Tuning a minibinder against a bacterial Nudix hydrolase domain protein

The target was a bacterial protein containing a Nudix hydrolase domain. Its binding site was a largely hydrophobic stretch of beta strands, bordered by loops and a helix carrying charged residues.

Target sequence: MFIVNVEGAVCKDGQWLMITRSMKEEHAGGTLSLAGGKVDREGHTLDILERTVKRELYEEVGVEVKENVTYVYSSSFVTDDDRPVINMVFLCEYDKGTPYSKSPDEVESVQWMTLSEIMNHPKAPPWTKESVQRAEEARRKLT

Starting minibinder, 92 residues: SEFSEREKRYIIEAVAKFMQMLVREYEVVKAALAGAEPGSPEAKRLRRRLARIEQRFGDAYAFAQDLMADMDPDDPLVQRMREVAERMRALQ

Structure prediction before any mutation:
């Protein structure tokens, strides 16, 4: 079974919205991450990847982003229980909402961080650093 | 499908990258198996790893084929996917 996961790299005033994953999460609890979640096939409407990332941002951290989001890149890995995952990162521009742990079973904490803070963070795994670096590159191309 | 045309293209591209990674891993493991002592625990482990790569490749390809079912067969992305699948077949 192939899992499609989406993550939102939310930018505001040169900073990135980062979460610390809950220890209750199935994988990578306690690490620094982008907010996101699995795409569920619900059979409703188009743009399910973009809708999922927007929904997950709101449900996990109470943040809304502007309508247009930009695909950044994908990466892949296999979980410990042998499930292949495609992770797709979207660049999102902050619109409104004060970030907080709206879903404490998924999110331990949330904060705005600079790229430098993320790159030097002791709990930031290499894939989180890669995702934010690529999101910053994509943001610069839009300016 | 719930995926828009641009979303389908993102996903198919990502699956193609994953499948290409599996092809490269398959080549490396096949070479390692050729150098391993027949019947050894290492040879058994490498054969199991080859089988696992084949299964993951097949699942990924089936997923991509489902998404591509209504796309133009001459689309460069569809052709790229078929080329990756042919490379794996040539190794098996």
């Amino acid at each position: 079974m192939f899992i499609v996961n989406v993550e939102g790299a939310v930018c505001k005033d040169g900073q990135w919205l980062m979460i610390t994953r809950s220890m209750k999460e199935e994988h990578a609890g306690g690490t620094l991450s982008l907010a996101g979640g699995k795409v569920d096939r619900e059979g409703h409407t188009l743009d399910i990847l973009e809708r999922t990332v927007k929904r997950e941002l709101y449900e996990e951290v109470g943040v809304e982003v502007k309508e247009n989001v930009t695909y950044v890149y994908s990466s892949s890995f296999v979980t410990d229980d042998d499930r292949p995952v495609i992770n797709m990162v979207f660049l999102c521009e902050y619109d409104k909402g004060t970030p907080y742990s709206k879903s404490p079973d998924e999110v331990e904490s949330v904060q705005w961080m600079t790229l430098s803070e993320i790159m030097n963070h002791p709990k930031a795994p290499p894939w989180t650093k890669e995702s934010v670096q690529r999101a910053e590159e994509a943001r610069r191309k839009l300016t | 499908s719930e995926f828009s045309e641009r979303e389908k293209r993102y996903i198919i591209e990502a699956v193609a990258k994953f499948m290409q990674m599996l092809v490269r891993e398959y080549e490396v493991v096949k070479a390692a198996l050729a150098g391993a002592e027949p019947g050894s625990p290492e040879a058994k482990r490498l054969r199991r790893r080859l089988a696992r790569i084949e299964q993951r490749f097949g699942d990924a390809y089936a997923f991509a084929q489902d998404l591509m079912a209504d796309m133009d067969p001459d689309d460069p992305l569809v052709q790229r996917m078929r080329e990756v699948a042919e490379r794996m077949r040539a190794l098996q």

Every structure and binding effect described here was computed, not measured.

At the start, the binder's first helix lay across target L49, Y71, I86 and M88, while its second helix met target F2, V78 and D82. Each round changed the best design so far, called the reference, beginning with this one.

Round 1 combined E2Q and Y10G, which in the model appeared to leave the binder worse at binding. In the first helix, E2 had formed a salt bridge with target R41, and Y10 had rested on target Y71 and M88. The variant could not be placed reliably, so losing either the charge or the ring may have been responsible.

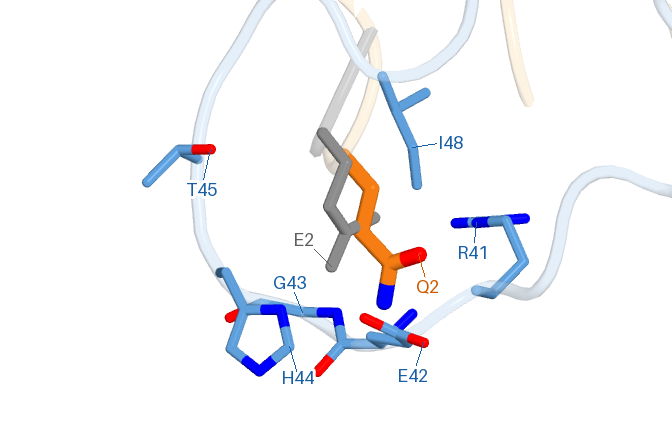
E2Q overlaid on the earlier pose near target R41, with the old side chain gray, the new one orange and target residues blue. Throughout, dashed lines are the polar contacts of just the one model drawn; the text goes by what most predictions agree on, which may be fewer bonds.

Round 2 tried I11L, and binding was expected to increase greatly over the reference. Isoleucine at this first-helix position had touched target L49 and M88. Leucine kept both and also reached target V4. Branching farther from the backbone, it probably fitted this hydrophobic patch better, and it generally suits helices. The variant became the reference.

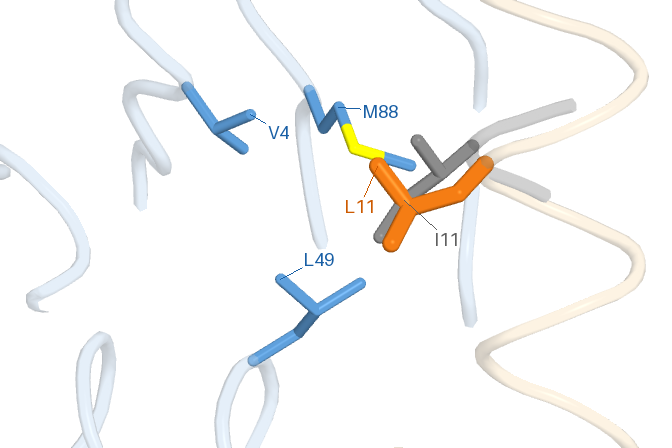
I11L among target V4, L49 and M88.

In round 3, the sequence containing A14K and V15E was predicted to bind far more loosely. Binder A14 had grazed target S74 and I86, and binder V15 had sat against that same isoleucine. No dependable pose emerged, but burying charges on this mostly nonpolar surface would plausibly be costly.

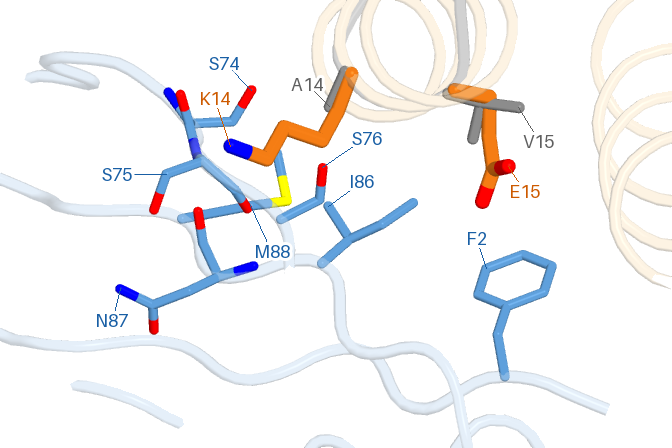
A14K and V15E overlaid on the earlier pose near target S74, I86 and M88.

Round 4 evaluated E7M with R56W, and the computed call was favorable. Binder E7 had hydrogen-bonded to the target backbone, but close to the like charges of target D47 and E50. Methionine instead nestled against target L49 and F90. In the second helix, tryptophan gave up arginine's salt bridge to target D82 while lying against target V78, D82 and P84, and the pose shifted. Less repulsion and broader nonpolar contact may both have helped. The two substitutions joined I11L in the reference.

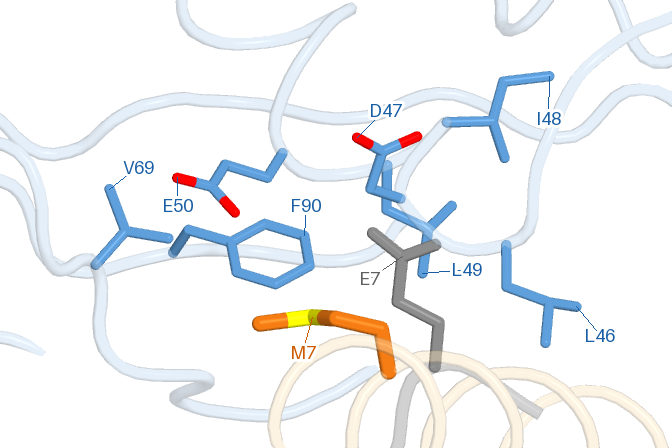
E7M beside target D47, L49, E50 and F90.

Once Y10W was introduced in round 5, the modelled interaction weakened. Tyrosine had leaned on target Y71, whereas tryptophan met target H27 and A28 in a different pose, hydrogen-bonding to the histidine. The larger ring may not have fitted the original arrangement.

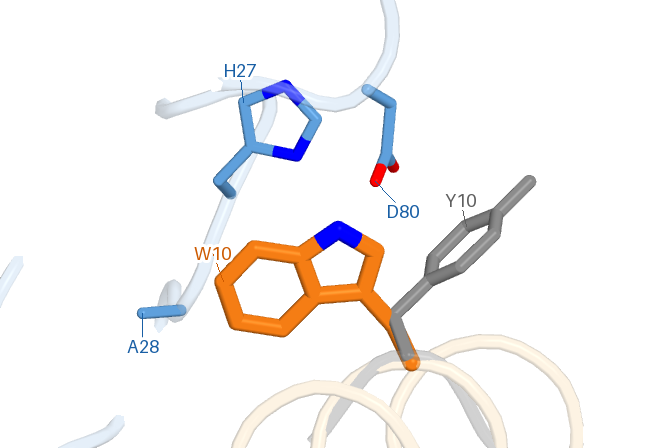
Y10W near target H27, A28 and D80, with the old binder overlaid on the new pose.

Round 6 paired S4P with W56Y, and the modelled binder appeared much worse at binding. Binder S4 had only brushed target L46 and D47, while W56 had covered target V78, D82 and P84. With no trustworthy pose, the cause stayed uncertain: proline could have disturbed the start of the first helix, or tyrosine could have covered too little surface.

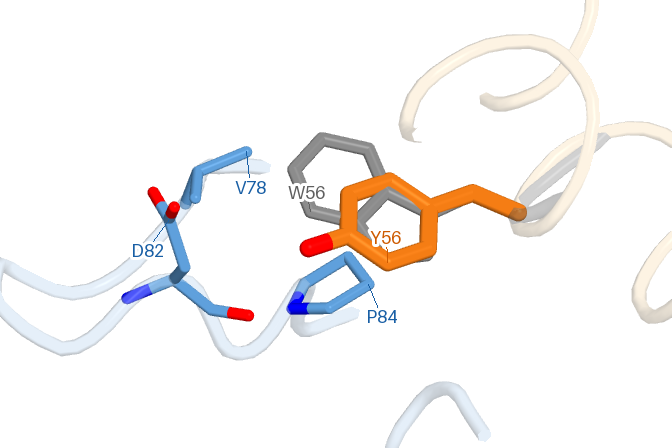
W56Y overlaid on the earlier pose beside target V78, D82 and P84.

With F18M and E25R in round 7, binding was expected to fall below the reference. In the first helix, M18 kept phenylalanine's partners, target F2, S76, P84 and I86. Binder E25 had lacked a steady partner, but arginine made a salt bridge to target D82 and hydrogen bonds to the backbone of target V78 and T79. Meanwhile, binder W56 left target V78 and D82. That displacement, or the missing ring at position 18, may have outweighed the new bonds.

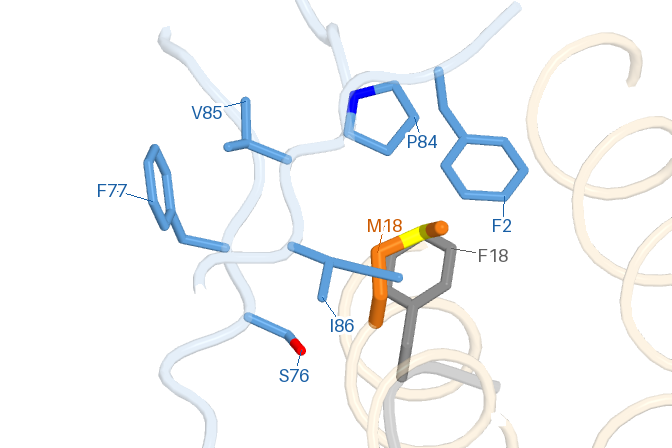
F18M among target F2, S76, P84 and I86.

The round 8 sequence, containing Y10G and F18M, was predicted to bind much more loosely. Glycine scarcely reached target Y71, where tyrosine had rested, and methionine lacked phenylalanine's contact with target P84. Removing two aromatic rings probably thinned the interface, and glycine may also have loosened the helix.

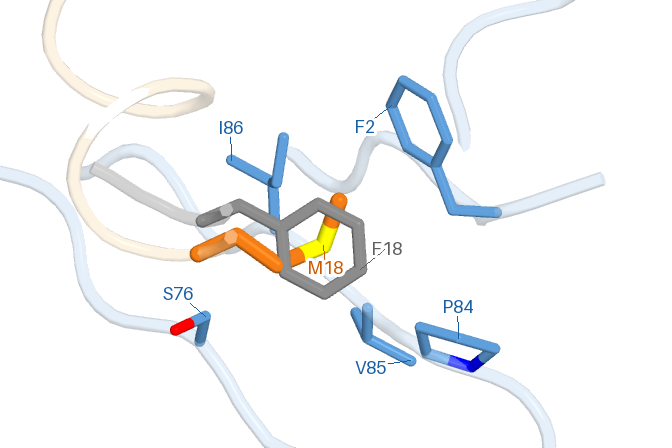
F18M with target F2, S76, P84, V85 and I86.

Round 9 assessed R6P, and the prediction was neutral. Neither residue held a steady target contact from this spot early in the first helix. The pose shifted, with binder E2 gaining a salt bridge to target R41 and binder K17 losing its hydrogen bond to the backbone of target S74. Such changes may have cancelled out, and the substitution was not kept.

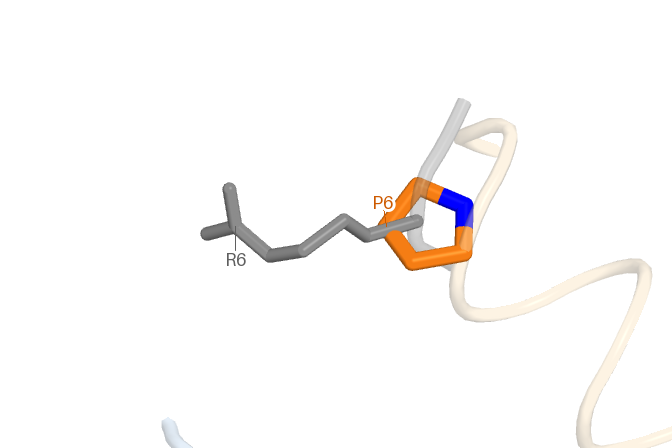
R6P, with no target residue close enough to draw.

When M7I went in for round 10, the predicted interaction weakened. Isoleucine touched target L49 and F90 just as methionine had, so the contacts did not explain the loss. Its stiffer, beta-branched shape may have been a poorer fit.

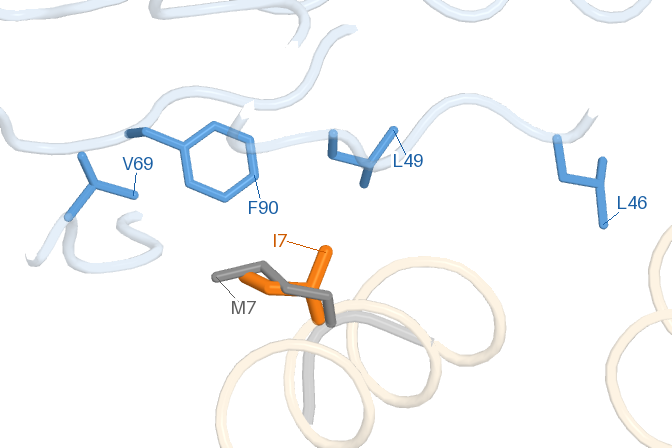
M7I beside target L46, L49, V69 and F90.

Round 11 brought E2Q and E25R together, leaving the binder apparently no better or worse in the model. Binder position 2 had no stable partner before or after, and R25 only skimmed target V78 where glutamate had made no lasting contact. Both positions seemed peripheral here, and the reference stayed unchanged.

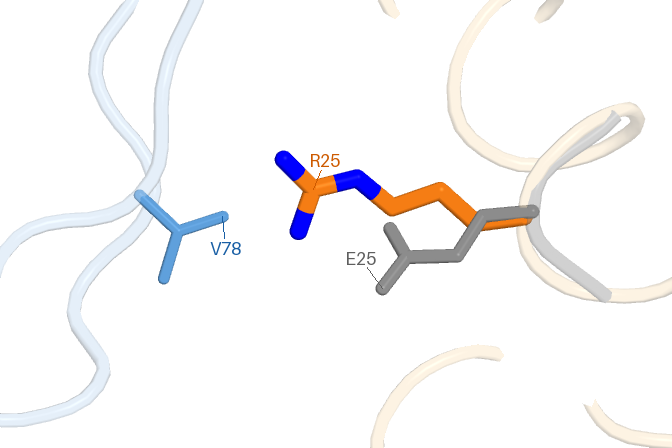
E25R near target V78.

Round 12 tested W56Y alone, and binding was expected to drop sharply. Tyrosine retained target P84 and hydrogen-bonded to the backbone of target D82, but lost tryptophan's packing against target V78 and D82. The broader ring was apparently worth more than the new bond. This substitution could also have accounted for the loss in round 6.

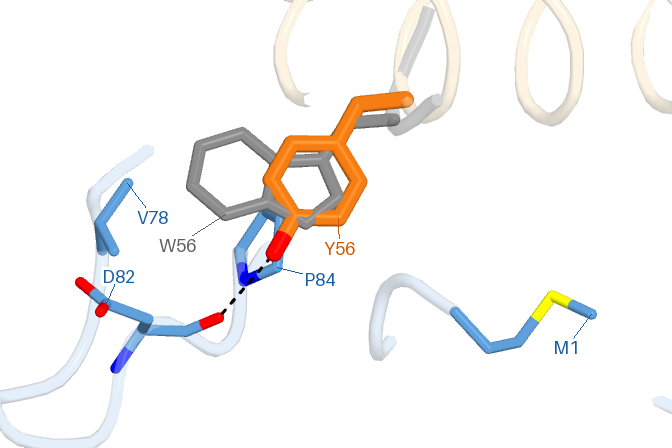
W56Y with target M1, V78, D82 and P84.

In round 13, the sequence carrying F3V and L11R was computed to bind far less tightly. Binder F3 had lain against target E50, and L11 against target V4 and M88. The model found no convincing placement. Arginine in that hydrophobic patch was a likely cause, although its effect was not separated from that of F3V.

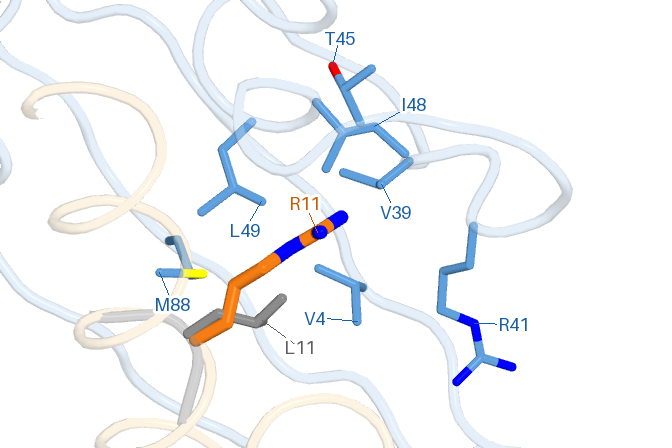
L11R overlaid on the earlier pose near target V4, L49 and M88.

Round 14 examined A14M, and the computed verdict was strongly unfavorable. Alanine had tucked against target M88, but methionine met target W127 in a different pose. This suggested that the original arrangement left little room for a long side chain between helix and strands.

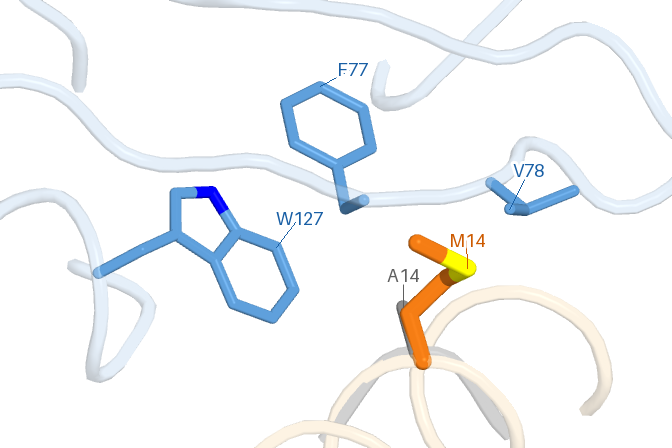
A14M near target F77, V78 and W127, with the old binder overlaid on the new pose.

Once M7F and Y10A were introduced in round 15, the predicted interaction persisted at about the same strength. Phenylalanine kept methionine's contact with target F90 and exchanged target L49 for E50, V69 and Y71. Alanine still touched target Y71, as tyrosine had. The new ring may have compensated for the one removed, but neither substitution was carried forward.

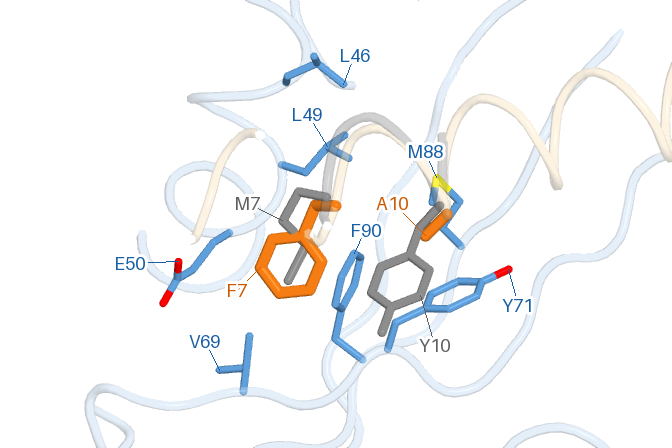
M7F and Y10A among target E50, V69, Y71 and F90.

Round 16 combined A14F and F63L, which appeared to make the modelled binder far worse at binding. Binder A14 had contacted target M88, and F63, in the second helix, had contacted target F2 and R41. No reliable pose was found. Crowding at position 14 would fit the earlier results, though losing the ring at 63 may also have mattered.

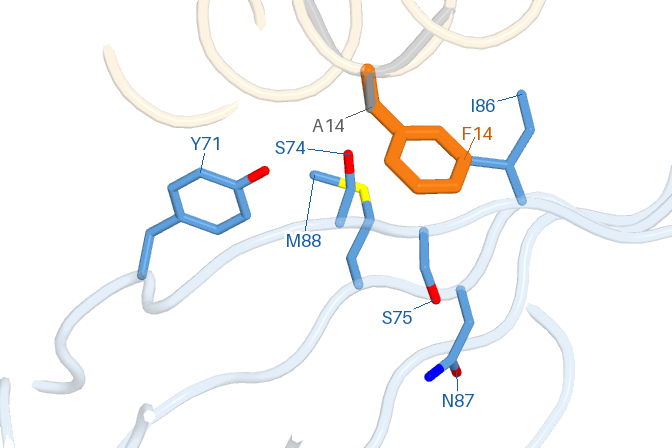
A14F overlaid on the earlier pose near target S74, I86 and M88.

The best design overall came from round 4. It carried E7M, I11L and R56W, had a confidently modelled interface, and was predicted to bind far better than the start.

Final sequence: SEFSERMKRYLIEAVAKFMQMLVREYEVVKAALAGAEPGSPEAKRLRRRLARIEQWFGDAYAFAQDLMADMDPDDPLVQRMREVAERMRALQ

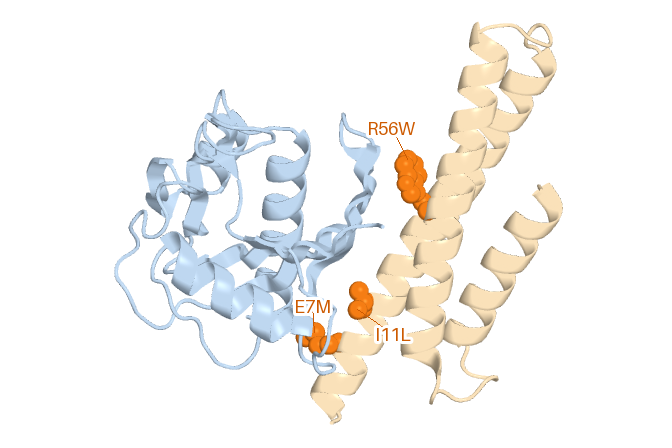
The final complex, with the target pale blue, the binder pale orange and the E7M, I11L and R56W side chains as orange spheres.

For this target, the predictions favored a first helix with a closely fitted hydrophobic face. Leucine at binder position 11, against target V4 and M88, gave the clearest single gain. Position 7 suited methionine against target L49 and F90 better than isoleucine, with phenylalanine tolerated alongside Y10A. Position 14 did best as a small alanine. The best design also kept Y10 on target Y71, V15 on target I86, and F18 among target F2, S76, P84 and I86, although positions 15 and 18 were only changed in paired substitutions.

On the second helix, the predictions favored tryptophan at position 56, spanning target V78, D82 and P84, while F63 stayed against target F2. They argued against bulk at binder position 14, tryptophan at 10 and tyrosine at 56. Less directly, they also discouraged glycine at 10 and charges at 11, 14 or 15. Added hydrogen bonds and salt bridges did not improve predicted binding when they came at the expense of close nonpolar packing.